The site on this bacterial DUF4177 domain-containing protein poses a problem of mixed chemistry. Hydrophobic side chains lie among aspartates, arginines and glutamines, many of them on loops. A binder has to cover greasy surface without stranding the neighbouring charges away from water.

The target sequence: MIAWQYAYLFVVVRGGDHLVASIDGVVLDLARDQRTPSDVLNQLGADGWELVTAVPTAPMTIVRDPATNHEVPESFWVFYLKRPRLPVVTYAST

The starting binder, a nanobody: EVQLLESGGGEVQPGGSLRLSCAASGFIFSLYGMSWYRQAPGKQREWVSIINYKGSTNYAESVKGRFTISRDNAKNTLYLQMSSLRAEDTAVYYCARIEDGNSTSPDAEPDYWGQGTLVTVKP

Predicted complex (target, then binder):
Amino acid sequence: MIAWQYAYLFVVVRGGDHLVASIDGVVLDLARDQRTPSDVLNQLGADGWELVTAVPTAPMTIVRDPATNHEVPESFWVFYLKRPRLPVVTYAST
Amino acid sequence: EVQLLESGGGEVQPGGSLRLSCAASGFIFSLYGMSWYRQAPGKQREWVSIINYKGSTNYAESVKGRFTISRDNAKNTLYLQMSSLRAEDTAVYYCARIEDGNSTSPDAEPDYWGQGTLVTVKP
Repeated sequence: MIAWQYAYLFVVVRGGDHLVASIDGVVLDLARDQRTPSDVLNQLGADGWELVTAVPTAPMTIVRDPATNHEVPESFWVFYLKRPRLPVVTYAST
Repeated sequence: EVQLLESGGGEVQPGGSLRLSCAASGFIFSLYGMSWYRQAPGKQREWVSIINYKGSTNYAESVKGRFTISRDNAKNTLYLQMSSLRAEDTAVYYCARIEDGNSTSPDAEPDYWGQGTLVTVKP
């Protein structure tokens, strides 16, 4: 019997940039931690996670990009992932 | 809900080796940076080493070449392999989670701490 565990990423798309804004509800400081969804998904894939779906969470808005001073579209997405649940391990190791 | 539990501390002779472990739970371990700190009696807690989520590492100058940080994402466990131990390495060692998962900087801020494990290097 396969049991599943789930996780989610909150992803911001601003202009051409795609950044992970939170991991399972833990908000990232985007000034310091600028990980793309590709980087995070590849690490999660190496750990056995599979992307289930990506859905928008709110309508697109227009914001001013502080780096270029141009108006760009901004949208927010949730990526849902699953992995087979690992057994709860009580280590009786030597 | 985040838990970090250190183990593997003990008494050791100078020149000896120990491996510390930190069992992590309550978060997706593989997406976080992790760090070791230590606090000798009467001193401020000091940074020892950091490993980012991709496995890149950095070390305090005082431990370079003697300590190795590593992680096993399948076991949700952080390690510190200590060798060539000296009296000045005597301290309580703390595991810490780093919210900035990409950082290898000593300035990266921990957001959760373990309770610590004591390492004593006998004179």

Nothing here is measured in a lab: every structure is predicted, and every effect is judged by computation. Residues are numbered sequentially along each chain, not by an antibody scheme. Each mutant is built on and compared with the best design so far, the incumbent.

Y53N, in the binder's CDR2 loop, is expected to hurt. It trades an aromatic ring for a small amide, but neither the start nor the mutant is placed reliably on the target, so contacts cannot explain the loss.

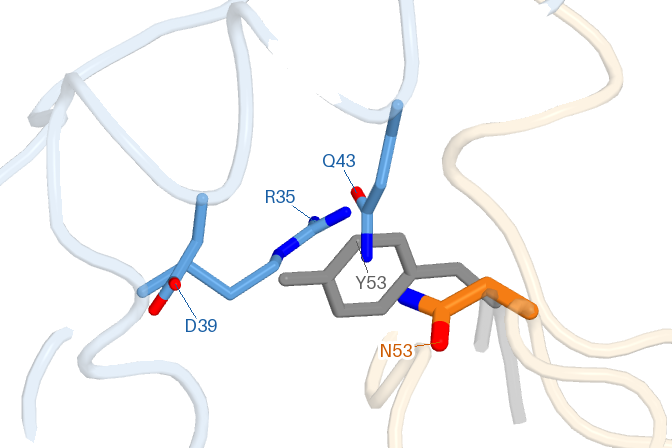
Y53N near target R35, D39 and Q43, with the old side chain in gray, the new one in orange and target residues in blue. In every panel, a dashed line is a polar contact in that particular model; the text goes by what most predictions agree on, which may be fewer bonds.

G101E, in CDR3, lowers predicted affinity. Glutamate adds charge and restricts a backbone that glycine leaves flexible, though with the docking still uncertain, neither can be blamed.

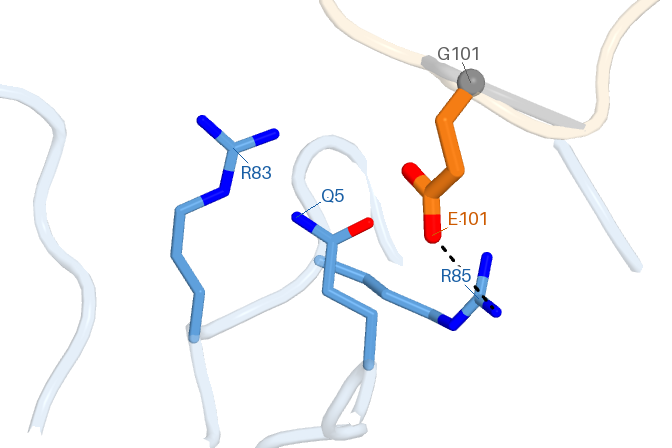
G101E with target Q5, R83 and R85, the old binder laid onto the new pose.

With I28F, in CDR1, predicted affinity is also lower. A branched side chain becomes a larger, flat ring, again without a trustworthy structure to interpret. The start remains the incumbent.

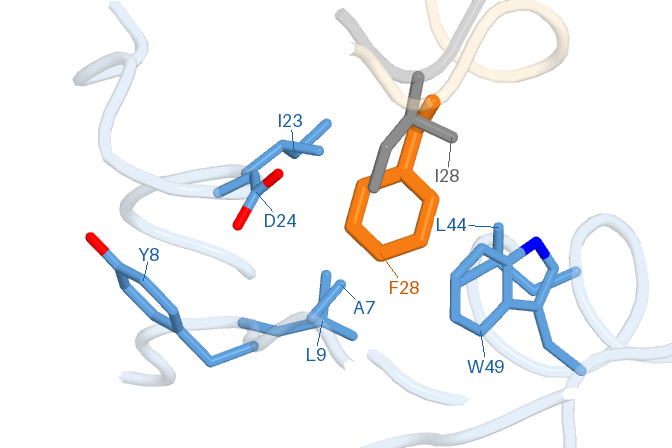
I28F among target A7, I23, D24, L44 and W49.

Y32W, in CDR1, is expected to help, and becomes the incumbent. The nanobody now takes up a credible position, with its W32 against target V26 and L28. Tryptophan's broader ring system plausibly covers these hydrophobic loop residues better than tyrosine can.

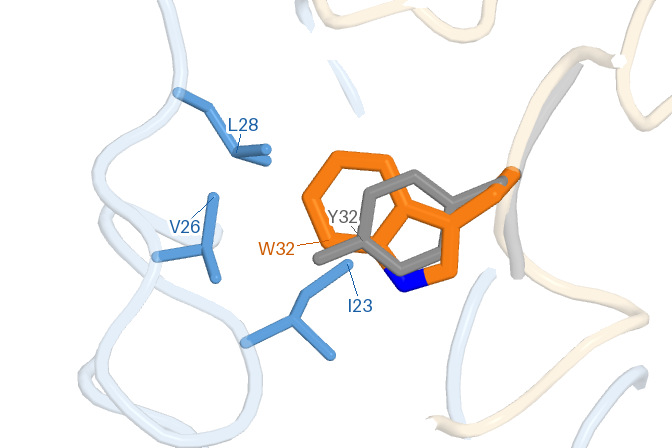
Y32W beside target I23, V26 and L28.

I28Y is expected to hurt badly. The incumbent's I28 rests against target L44 and W49, whereas the tyrosine mutant has no dependable placement. Since phenylalanine also fares poorly, this hydrophobic spot seems to suit a compact aliphatic group better than a ring.

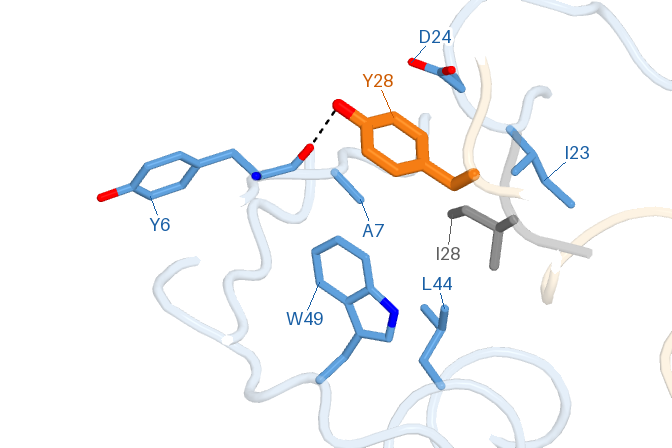
I28Y with target I23, D24, L44 and W49.

S56G, in CDR2, leaves predicted affinity about the same and is not kept. Neither serine nor glycine makes lasting contact with the target here.

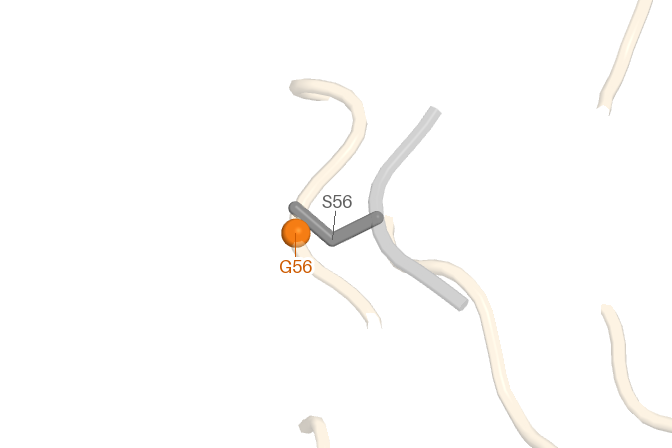
S56G, with no target residue near enough to draw.

N102R, in CDR3, is expected to make little difference. The asparagine only grazes target D33, while arginine lies against target Q34 and R35. Its added contact may be offset by the cost of ordering a long, positive side chain beside another arginine. The incumbent keeps N102.

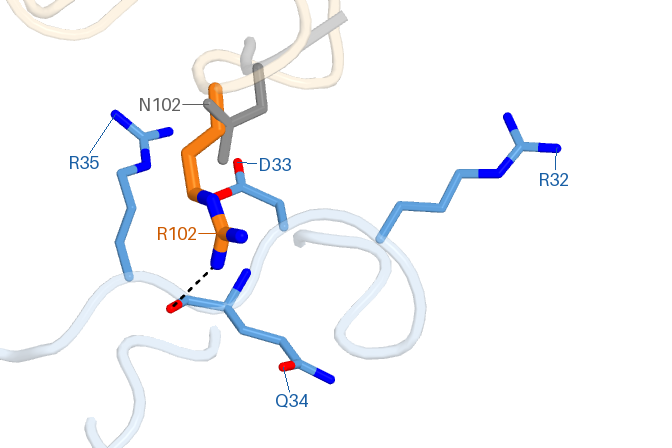
N102R alongside target R32, D33, Q34 and R35.

For L31M+W32V+G101D, spanning CDR1 and CDR3, predicted affinity is lower. The incumbent's L31 nestles among target I23, V40, Q43 and L44, and its backbone hydrogen-bonds to target R35. Binder W32 covers target V26 and L28, while binder G101 brushes target D33 and R35. The mutant no longer docks convincingly. Shrinking the tryptophan is a reasonable suspect, but the replacements cannot be separated.

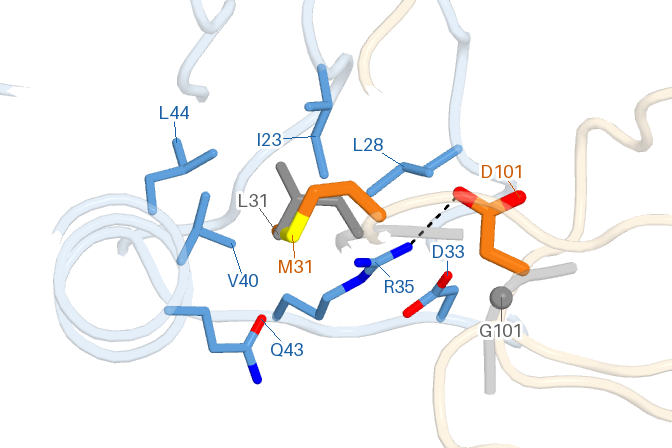
L31M and G101D with target I23, D33, R35, V40, Q43 and L44.

S56G+S105G+A108W raises predicted affinity greatly, and all three replacements enter the incumbent. In CDR3, A108 has no stable partner, but W108 lies against target R32, a pairing that can offer cation–π attraction. Binder positions 56 and 105 stay clear of the target. Elsewhere, binder Y53 now meets target Q43, and binder E99 gains packing with target L28 and a hydrogen bond to the backbone of target D29. The tryptophan is the visible candidate, and S56G alone was neutral, but the glycines may help the loops settle, so the credit belongs to the set.

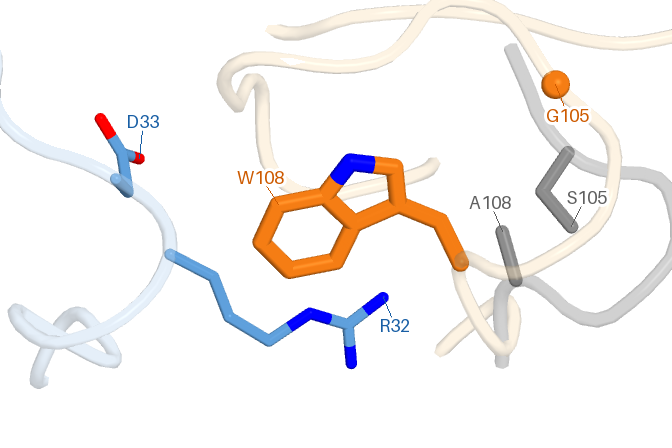
A108W and S105G with target R32 and D33.

E99S, in CDR3, is expected to hurt. The glutamate touches target L28, D29 and D33 and makes that backbone hydrogen bond, while serine holds on to nothing. Binder N102 and D107 also lose hydrogen bonds to target R32, and binder Y53 leaves target Q43, although binder G101 gains a bond to target D33. Glutamate's reach apparently outweighs the drawback of sitting near the negative D33, and it stays.

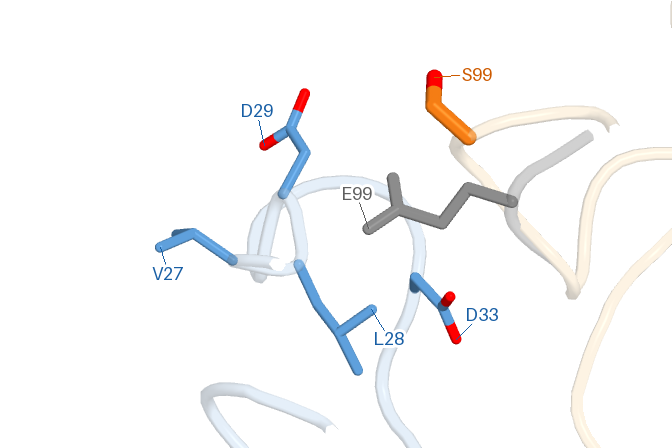
E99S near target V27, L28, D29 and D33.

S30H, in CDR1, gives lower predicted affinity. Serine sits against target Q43 and hydrogen-bonds to target D47. Histidine touches both helix residues but loses the bond, suggesting that a well-placed hydroxyl is worth more here than bulk.

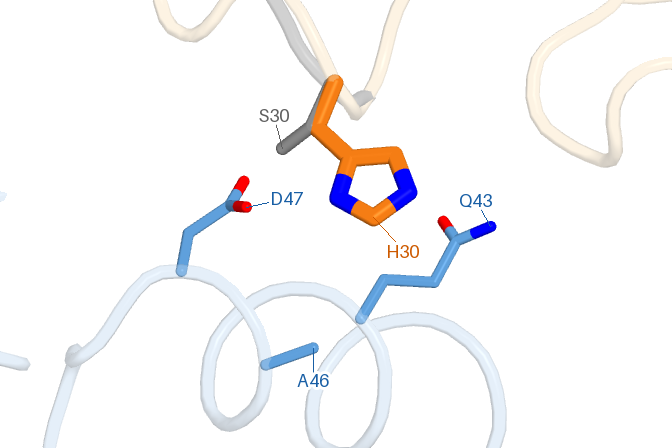
S30H facing target Q43, A46 and D47.

With G33S, in CDR1, predicted affinity is higher, making this the new incumbent. Neither residue has a persistent target contact, so the effect is probably indirect, perhaps through loop shape. Binder W32 now reaches target I23, and binder D100 meets target D33. Binder E99 shifts to target V26, giving up its packing with target L28 and its bond to target D29. A salt bridge from binder K54 to target D39 also disappears, so the gain comes with trade-offs.

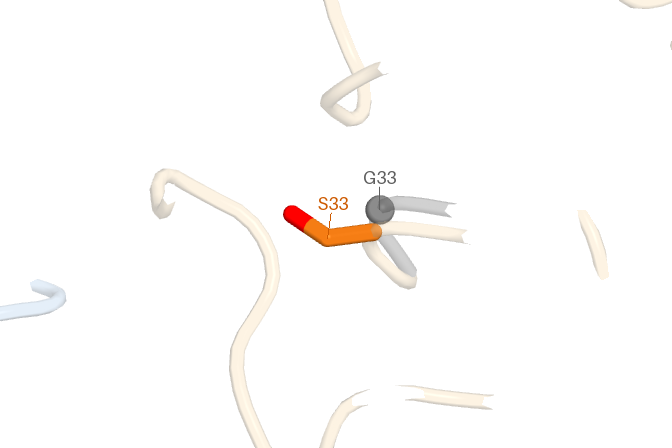
G33S, with no target residue within drawing distance.

L31I is expected to hurt. Isoleucine preserves the contacts with target I23, Q43 and L44 and the backbone bond to target R35, but misses target V40. The two side chains are isomers, and leucine's branching farther from the backbone seems to fit this recess better.

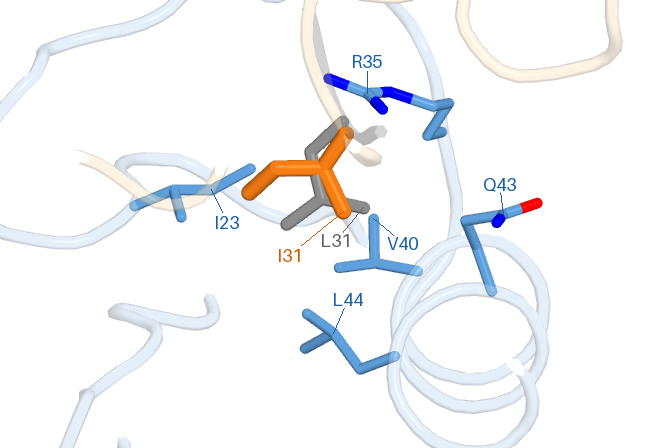
L31I among target I23, R35, V40, Q43 and L44.

Predicted affinity is much lower for I28M+W32L+W108Q. Methionine keeps target L44 and W49 and adds I23 and D24. However, leucine retains only target V26 from the tryptophan's patch, and glutamine loses the hold that binder W108 has on target D29 and R32. Binder S30 and L31 also slip from target Q43 and V40, respectively. Removing both broad rings probably costs more than methionine could return, though no replacement is tested alone.

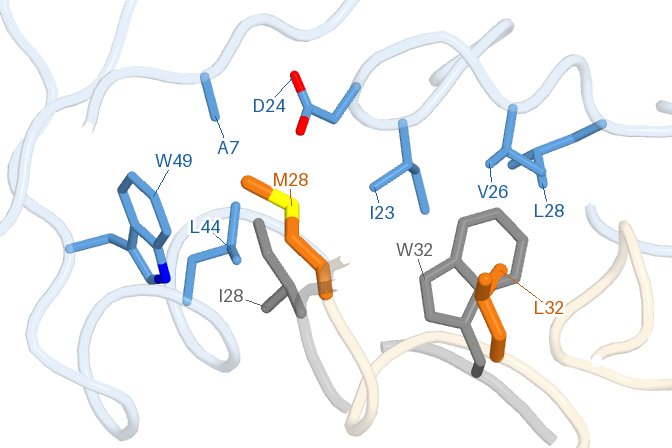
I28M and W32L with target I23, D24, V26, L28, L44 and W49.

D100Y+D107W+W108E, all in CDR3, is expected to hurt severely. Tyrosine removes a negative charge beside target D33 and lies against both it and target R32. The salt bridge to R32 passes from binder D107 to E108, while W107 finds no lasting partner and binder N102 lets go of target D33. Acid and aromatic do not appear interchangeable along this loop, although the tyrosine may share the blame.

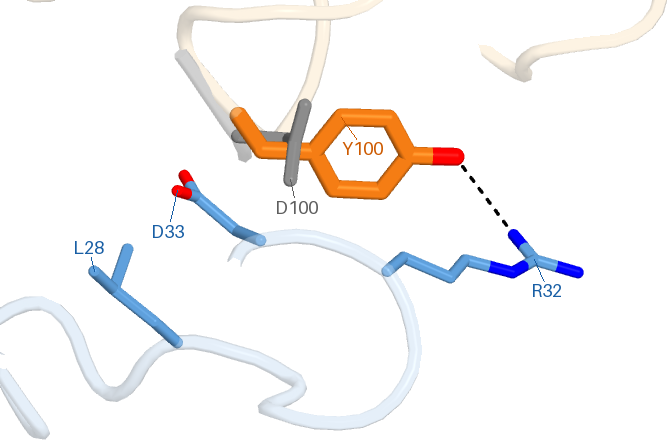
D100Y near target L28, R32 and D33.

S30M+D107P+D111N, across CDR1 and CDR3, lowers predicted affinity sharply. Methionine spreads over target Q43, L44 and D47 but lacks serine's hydrogen bond. Proline merely skims target R32, where aspartate forms a salt bridge, and binder position 111 is off the interface either way. The lost polar pairings are a likely cause, possibly compounded by proline's rigid backbone.

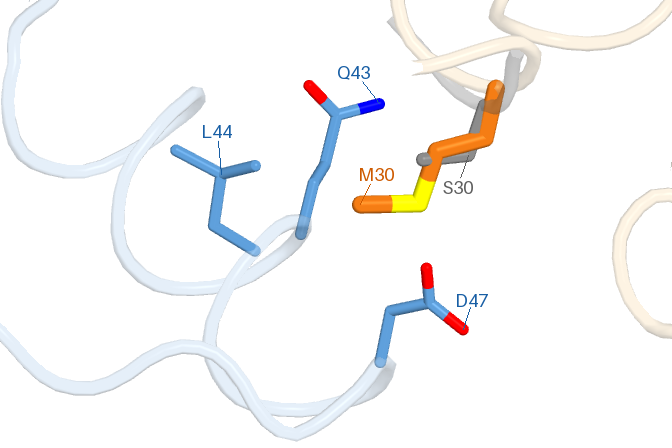
S30M beside target Q43, L44 and D47.

The best design overall is the incumbent carrying Y32W+G33S+S56G+S105G+A108W. Its predicted affinity is far higher than the start's, and its interface is modelled with moderate confidence.

Its sequence: EVQLLESGGGEVQPGGSLRLSCAASGFIFSLWSMSWYRQAPGKQREWVSIINYKGGTNYAESVKGRFTISRDNAKNTLYLQMSSLRAEDTAVYYCARIEDGNSTGPDWEPDYWGQGTLVTVKP

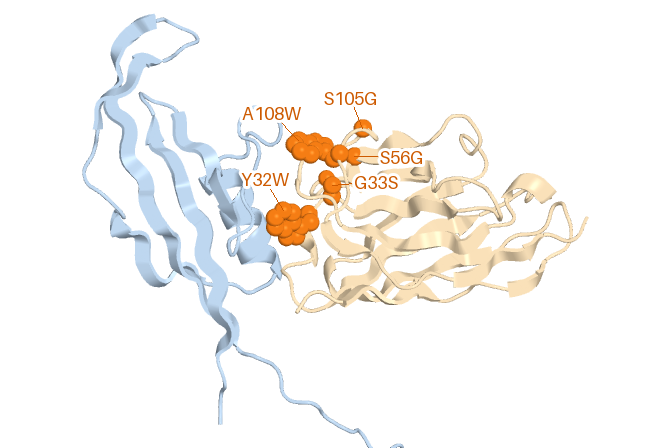
The whole final complex, with the target in pale blue, the binder in pale orange and side chains that differ from the start as orange spheres.

Against this target, the predictions favor a CDR1 with closely fitted hydrophobic side chains: isoleucine at 28 for target L44 and W49, leucine at 31 to reach target V40, and tryptophan at 32 across target I23, V26 and L28. They also favor a small hydrogen-bonding serine at 30 for target D47, and serine over glycine at 33, just off the interface. In CDR2, the ring of Y53 rests on target R35 and Q43.

In CDR3, the favored arrangement engages the target's charged loop. Binder E99 supplies reach, G101 and N102 hydrogen-bond to target D33, and an acid at 107 followed by tryptophan at 108 meets target R32, though the evidence for that pair comes from combined replacements. The predictions argue against aromatics at binder position 28, a reshaped leucine at 31, smaller side chains at 32, 99 or 108, and added bulk that comes at the price of a hydrogen bond.